Tuning a nanobody against a bacterial YfcL family protein

Our target is a YfcL family protein from bacteria, with this sequence: MTIHEFEHKLLGLIDAMVATATEDELFAGGYLRGHISLAVARAELEGKTLVRDVKSYVLRSLNEAILEGELSEQDEELVQAMWQRLQQQAEA

Our starting binder is this nanobody, numbered sequentially along the chain: EVKLVESGGGLVQPGGSLRLSCAASGSIDSLDEMGWYRQTPGKQRDLVADIMRAGLTNYGDSVKGRFTISRDNTKNTVYLQMNSLKPEDTAVYYCYGEDDDDTEYWGQGTQVTVSS

Here is the predicted structure of the unmutated complex.
């Protein structure tokens, strides 16, 4: 699976939940969309081609955002849980 | 300067458990990422698990659900709980860390052998 196919699946899963999502799910999905798009853009700029490279850049970007205090503890848990779920669904 | 010291490797029967530890010394607040790689003879090092300072985790596909990584930021120590061990998990396990400047640090490795 290419990094573009991976991104397409991830964003499609986020879009598909909008009609039935709770407010927390809408927040976490929108938050992750930004980090996913940034991670793919970084991977392209650095010549990375593997899905695990995108996953690594997402984790580094989230780590920095969390350490800067962008999210409450509750929102951190929501975002992390959704990120794990999205990865499992995209690679299933 | 950062130094990584592993412990906890050894010989275990299939289905058994081991817990690896790795302590980092030196600049205590410098490591954003800590984790474990493993290597078998004739193969490249493979990611086993890593954990960010904020607690975010990533696992290699072959260990997901069986291994759990954790860290204690107050002790700059990363742990790897390895359950349901298989002969295929036999390898040298290397602790690694990465600081804010993307400098990588590696331990000397600890042998894990899963054999009946």
């Amino acid at each position: 699976m290419t990094i573009h196919e991976f991104e397409h699946k991830l964003l499609g899963l986020i879009d598909a939940m909008v009609a039935t999502a709770t407010e927390d799910e809408l927040f976490a999905g929108g938050y992750l969309r930004g980090h996913i798009s940034l991670a793919v853009a970084r991977a392209e700029l650095e010549g990375k081609t593997l899905v695990r490279d995108v996953k690594s850049y997402v984790l580094r970007s989230l780590n920095e955002a969390i350490l800067e205090g962008e999210l409450s503890e509750q929102d951190e848990e929501l975002v992390q849980a959704m990120w794990q779920r999205l990865q499992q669904q995209a690679e299933a | 300067e950062v130094k990584l010291v592993e412990s906890g490797g050894g010989l275990v029967q299939p289905g058994g458990s081991l817990r690896l530890s790795c302590a980092a010394s030196g600049s205590i607040d410098s490591l954003d990422e800590m984790g474990w790689y493993r290597q078998t003879p004739g193969k490249q090092r493979d990611l086993v698990a890593d954990i960010m300072r904020a607690g975010l985790t990533n696992y290699g596909d072959s260990v997901k659900g069986r291994f759990t990584i954790s860290r204690d930021n107050t002790k700059n120590t990363v742990y790897l709980q390895m359950n349901s061990l298989k002969p295929e998990d036999t390898a040298v396990y290397y602790c690694y860390g990465e600081d804010d400047d993307d400098t990588e640090y590696w331990g000397q490795g600890t042998q894990v052998t899963v054999s009946s």

Every structure and outcome here reflects how a computer model sees the interface, and none comes from a laboratory measurement.

We begin with the starting design as the reference. The first trial is D29S, in the binder's CDR1, where the aspartate has no lasting contact with the target. Predicted binding is essentially unchanged. The serine makes no lasting contact either, so the charge here probably matters little, and we keep D29.

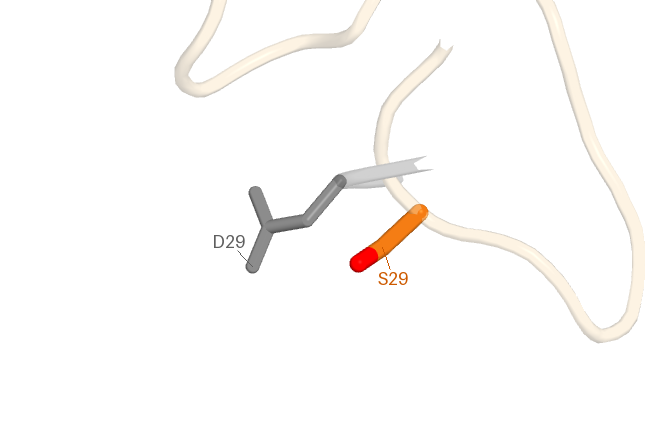
The D29S site has no target residue near enough to draw; close-ups show the old side chain in gray, the new in orange and target residues in blue. In every panel, a dashed line is a polar contact in that particular model; the text counts only contacts that most of the models share.

Next comes L56W, in CDR2. This leucine nestles among the target's L59, L62, N63, I66 and Q80. With tryptophan, predicted binding is sharply reduced. The model cannot place the binder reliably, so we have no new contacts to read. A plausible explanation is that this largely hydrophobic patch fits a leucine and cannot accommodate a broad, rigid ring system.

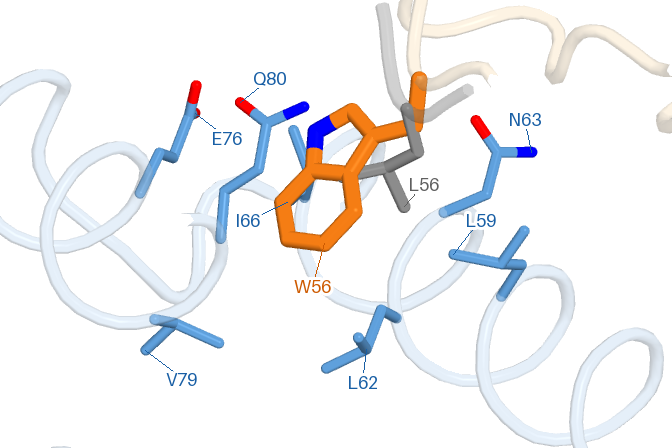
L56W is shown with the target's L59, L62, N63, I66 and Q80.

Back in CDR1, we try D32Y. The aspartate only grazes the target's N63 and L67. Here predicted binding is greatly reduced, and the binder's placement becomes uncertain. Such faint contacts do not explain so large a loss, though the tyrosine may be too bulky, or the loop may depend on an acidic residue.

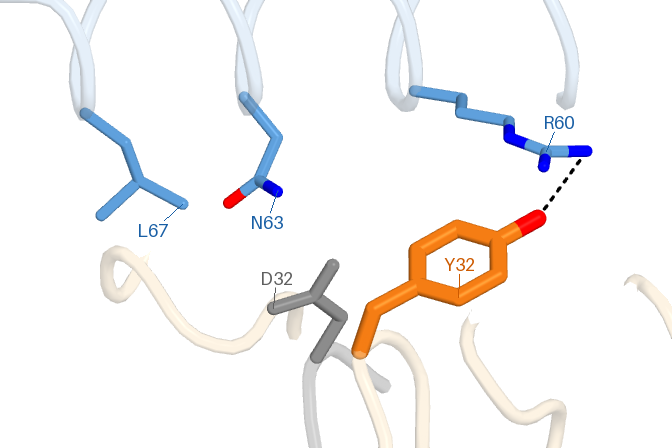
D32Y appears beside the target's R60, N63 and L67.

Trial 4, L56S, returns to the leucine lying against the target's L59, L62, I66 and their neighbors. Predicted binding is again heavily reduced, with no dependable binding geometry. A small polar serine would leave that greasy patch uncovered. Taken with the tryptophan, this suggests that the position needs both hydrophobic character and a suitable size.

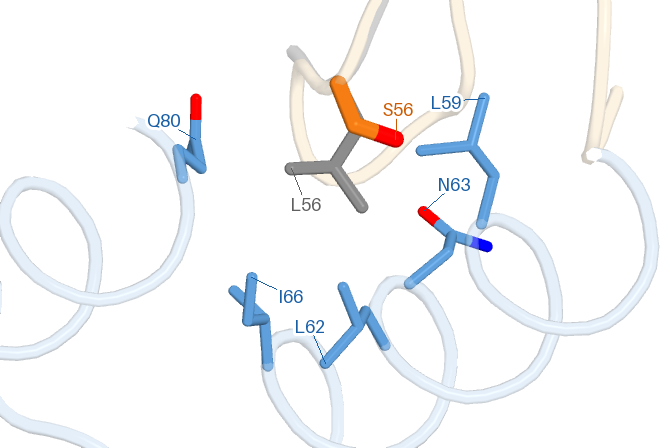
L56S, overlaid on the reference pose, is shown with the target's L59, L62, N63, I66 and Q80.

Now consider R53K, in CDR2, where the arginine rests against the target's L67. This swap leaves predicted binding about the same. Lysine rests against L67 too, presumably because both residues offer a long hydrocarbon stem. The reference keeps its arginine.

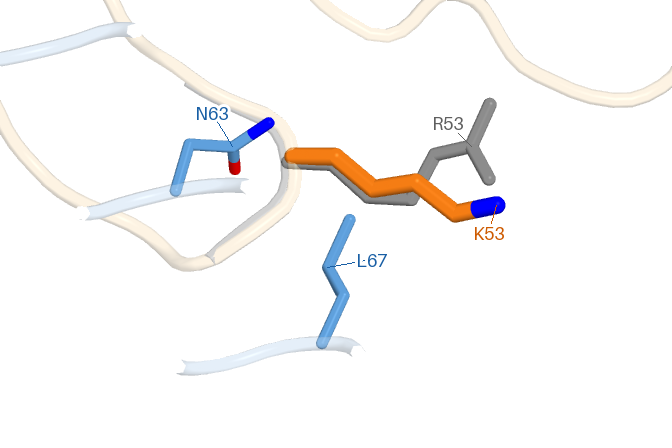
R53K is drawn near the target's N63 and L67.

One position along, we try A54M. The alanine sits against the target's N63, I66 and L67, and its backbone forms a hydrogen bond with N63. Predicted binding is strongly reduced. No trustworthy complex emerges, but we can infer a problem of space: where the backbone comes this close to the target helix, a long side chain may have nowhere to go.

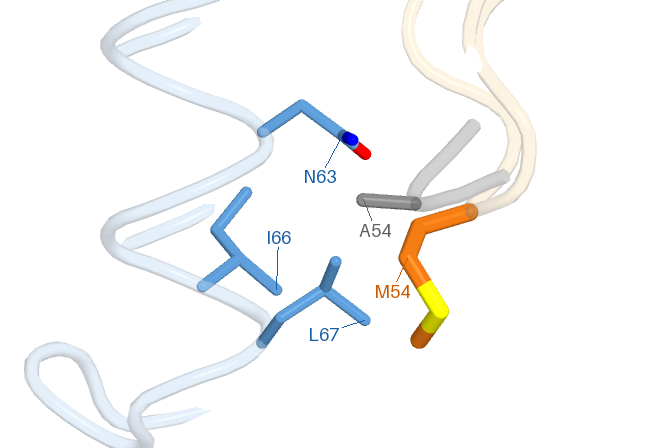
A54M is shown with the target's N63, I66 and L67.

Trial 7 is E33L, in CDR1, where the glutamate forms a salt bridge with the target's R60. The result is reduced predicted binding, a clear loss though smaller than the earlier ones. The model is unsure where this variant sits. Leucine cannot pair with a positive charge, so losing the bridge is the likely cost.

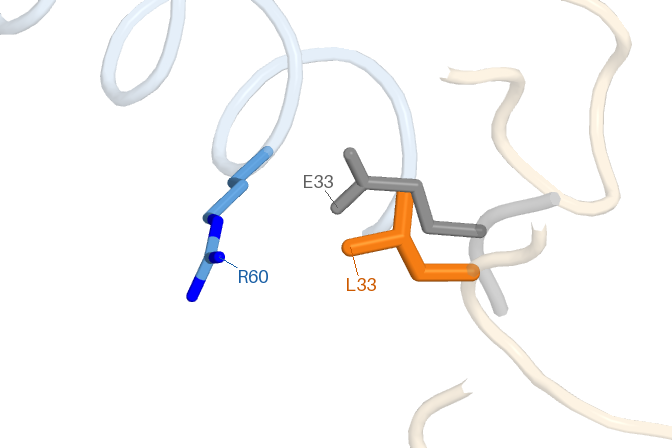
E33L is drawn with the target's R60.

With A54N we revisit the alanine tucked against the target's N63, I66 and L67. Predicted binding is reduced by a wide margin, and the binder finds no well-defined position. Polar asparagine and hydrophobic methionine are both larger than alanine, so crowding is the simplest explanation that covers both.

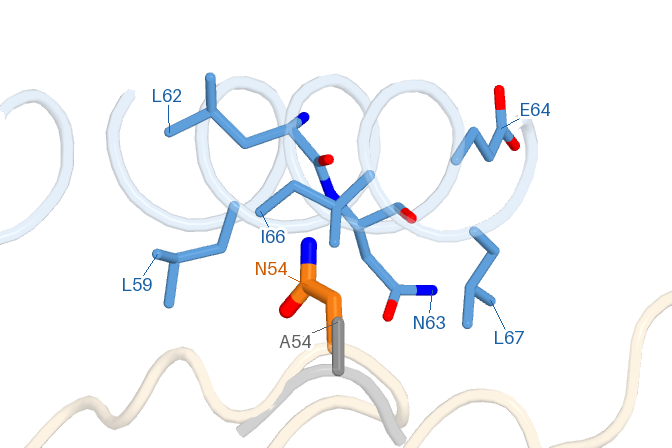
A54N, laid onto the reference pose, appears among target residues including N63, I66 and L67.

Trial 9 is N58L, in CDR2, where the asparagine leans against the target's L59. Predicted binding is greatly improved. The leucine lies against the target's K55 and S56 instead, and the binder's framework residue L47 gains contact with the target's R52. Lysine and arginine have hydrocarbon stems that nonpolar side chains can cover, so the gain probably comes from extending the interface along this helix. N58L is carried forward into the new reference.

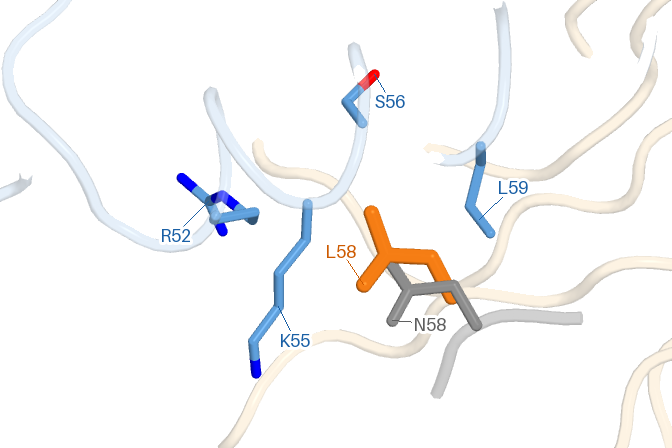
N58L is shown with the target's R52, K55, S56 and L59.

On that background we try R53F. In this reference, the arginine touches the target's L67 and also makes a backbone hydrogen bond to N63. We see predicted binding essentially unchanged. Phenylalanine maintains the L67 contact, although the hydrogen bond drops out and the binder's A54 no longer presses against N63. The ring may make up for those losses, but with no net gain, R53 stays.

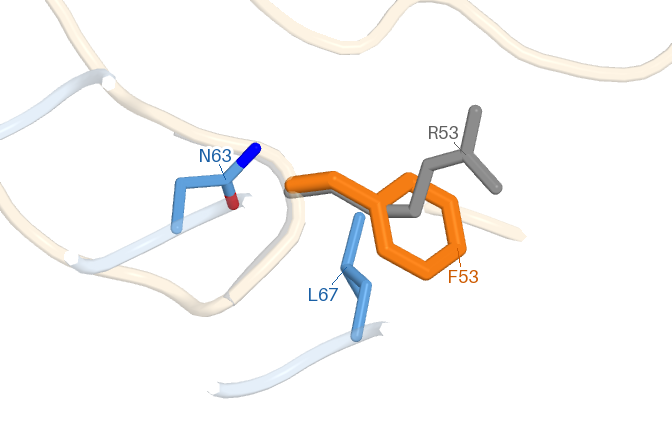
R53F is drawn beside the target's N63 and L67.

Trial 11 combines two swaps, D32K+M52Q. The aspartate just brushes the target's N63, while the methionine, in CDR2, lies across the target's L59, R60 and N63. Together they leave predicted binding severely reduced, without a reliable placement. Lysine brings positive charge near the target's R60, and glutamine makes a hydrophobic contact more polar. Either could hurt, and this trial cannot separate them.

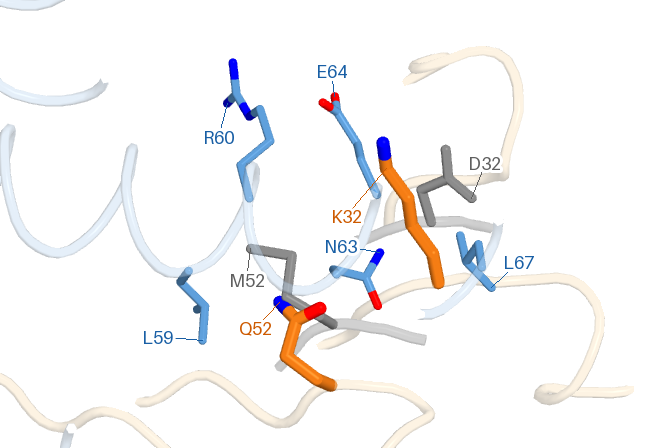
D32K+M52Q is shown with target residues including L59, R60, N63 and L67.

Then comes R53M, at the arginine that meets the target's L67 and bonds to N63 through its backbone. Predicted binding holds about steady. Methionine preserves both interactions. Since arginine, lysine, phenylalanine and methionine all serve, this position seems to need some nonpolar surface against L67, with charge being optional. We leave the reference as it is.

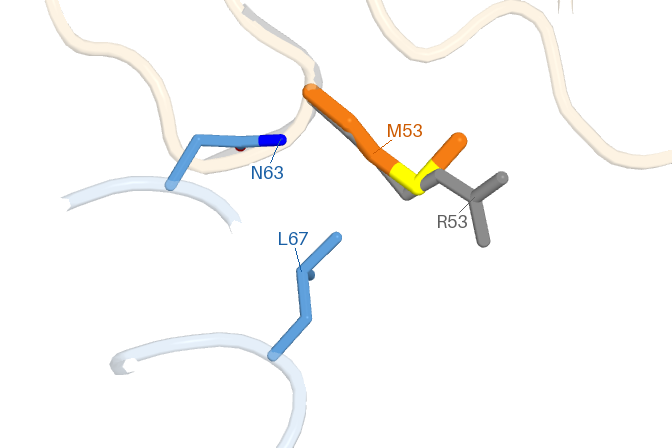
R53M appears with the target's N63 and L67.

Trial 13 is M52F, at the methionine spanning the target's L59, R60 and N63. Predicted binding is clearly improved. Phenylalanine touches the same residues, so the list of partners alone does not explain the gain. Its flat, less flexible side chain may cover the leucine and the arginine's stem more effectively. M52F joins N58L in the reference.

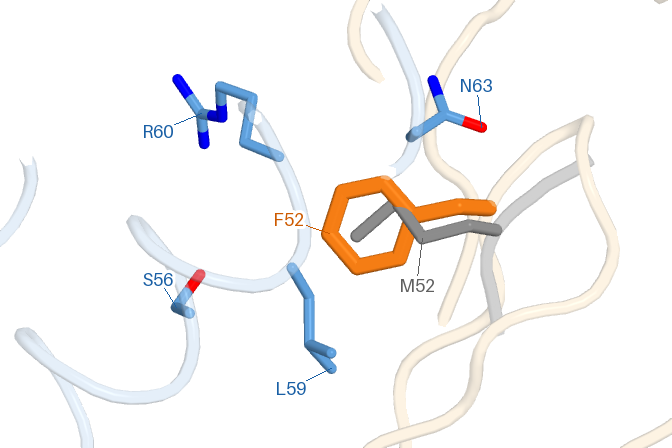
M52F is shown with the target's S56, L59, R60 and N63.

Now we take D32E+E98R. The aspartate makes only glancing contact with the target's N63 and L67, and the glutamate, in CDR3, forms a salt bridge with the target's R60. With this pair, predicted binding is improved. The binder's E32 now forms a hydrogen bond to N63, plausibly thanks to its extra reach. Its R98 lies against R60, putting like charges close together. Arginines can stack, especially with acidic groups nearby, which may make that arrangement tolerable. We cannot credit either swap alone, and both enter the reference.

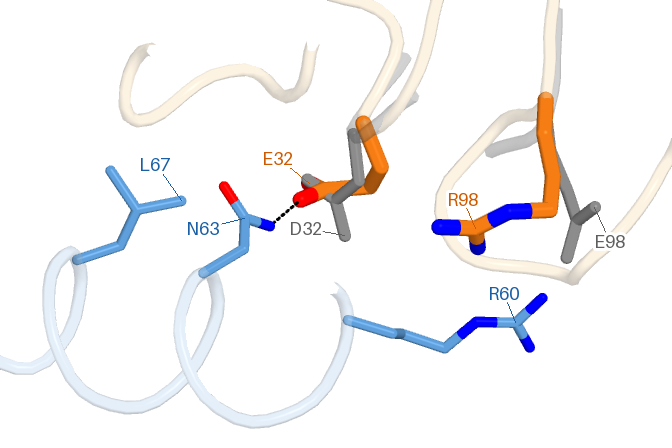
D32E+E98R is drawn with the target's R60, N63 and L67.

Trial 15, L58I, changes the leucine that rests against the target's K55 and S56. Predicted binding is plainly reduced. Isoleucine touches the target's K55 and L59, and the contact between the binder's L47 and the target's R52 disappears. Isoleucine has the same size as leucine but branches nearer the backbone, so shape appears to matter. Like the original asparagine, it contacts L59 and lacks the accompanying R52 contact. We keep leucine.

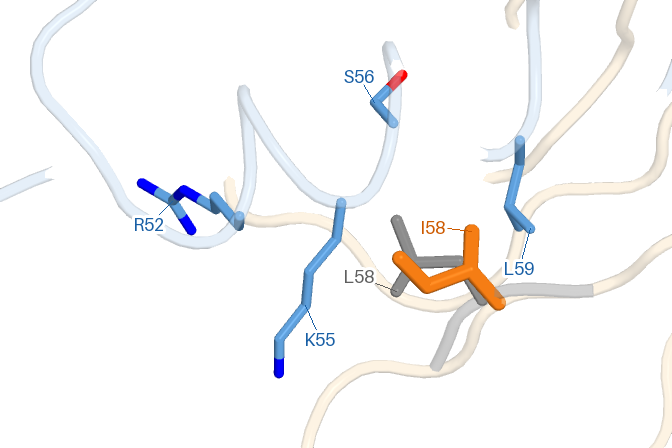
L58I is shown with the target's R52, K55, S56 and L59.

In L58R+D102I, we replace that same leucine beside the target's K55 and S56, along with a CDR3 aspartate that forms a salt bridge with the target's R60 in the reference. Predicted binding is drastically reduced, and the model cannot settle on a complex. Arginine would bring positive charge toward the target's K55 and R52, while isoleucine removes an acidic partner for R60. Both are plausible causes, and we cannot apportion the loss. Neither swap is kept.

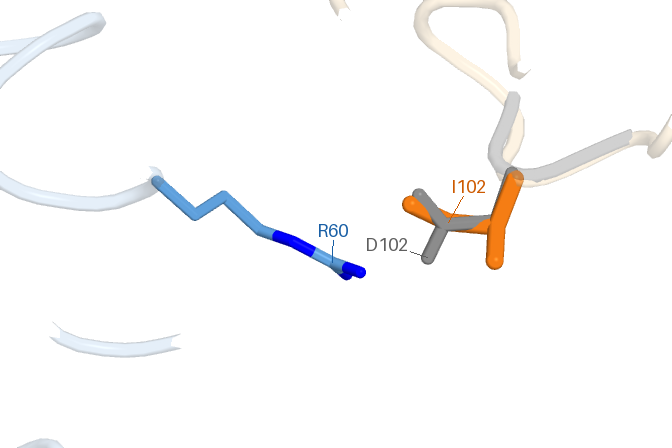
D102I, overlaid on the reference pose, is shown with the target's R60.

The best design overall carries D32E+M52F+N58L+E98R. Its predicted binding is greatly improved over the start, its interface is modelled with confidence, and its sequence is: EVKLVESGGGLVQPGGSLRLSCAASGSIDSLEEMGWYRQTPGKQRDLVADIFRAGLTLYGDSVKGRFTISRDNTKNTVYLQMNSLKPEDTAVYYCYGRDDDDTEYWGQGTQVTVSS

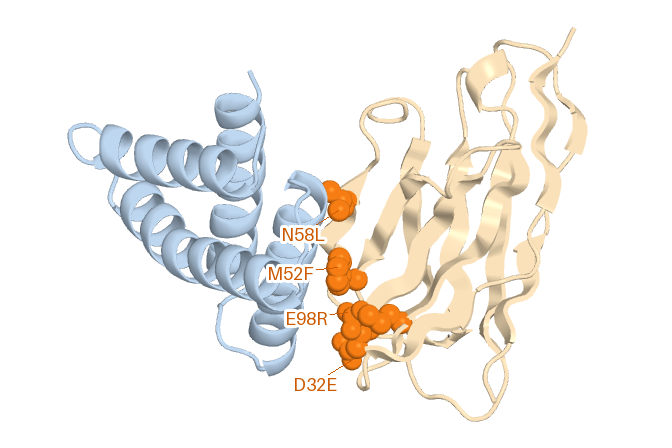
The whole final complex is shown with the target in pale blue, the binder in pale orange and the side chains that differ from the start as orange spheres.

So what does this target want? The predictions favor a binder that covers the helical surface from the target's R52 to L67, reaching across to Q80, with CDR2 supplying most of the close fit. On the binder, they favor leucine at 56 for the hydrophobic patch, a small alanine at 54 with its backbone bonded to the target's N63, and phenylalanine at 52 over the target's L59 and R60. Leucine at 58 is preferred against the target's K55 and S56, alongside framework contacts in which the binder's L47 touches the target's R52 and its D46 forms a salt bridge with it. Binder position 53 accepts varied side chains that can reach the target's L67, and position 29 appears indifferent to the one swap tried.

Among the polar contacts, the predictions favor the binder's E32, bonded to the target's N63, together with R98, and an acidic partner for the target's R60. The binder's D102 fills that role in the final model. Its E33 did so at the start, when replacing it was costly, although that bridge is absent from the final interface.

The predictions argue against enlarging binder position 54, making 56 much larger or small and polar, and putting tyrosine at 32 or isoleucine at 58. They also counsel caution with new positive charges at 32 or 58, a polar residue at 52 and removal of D102, though those were tested only in pairs.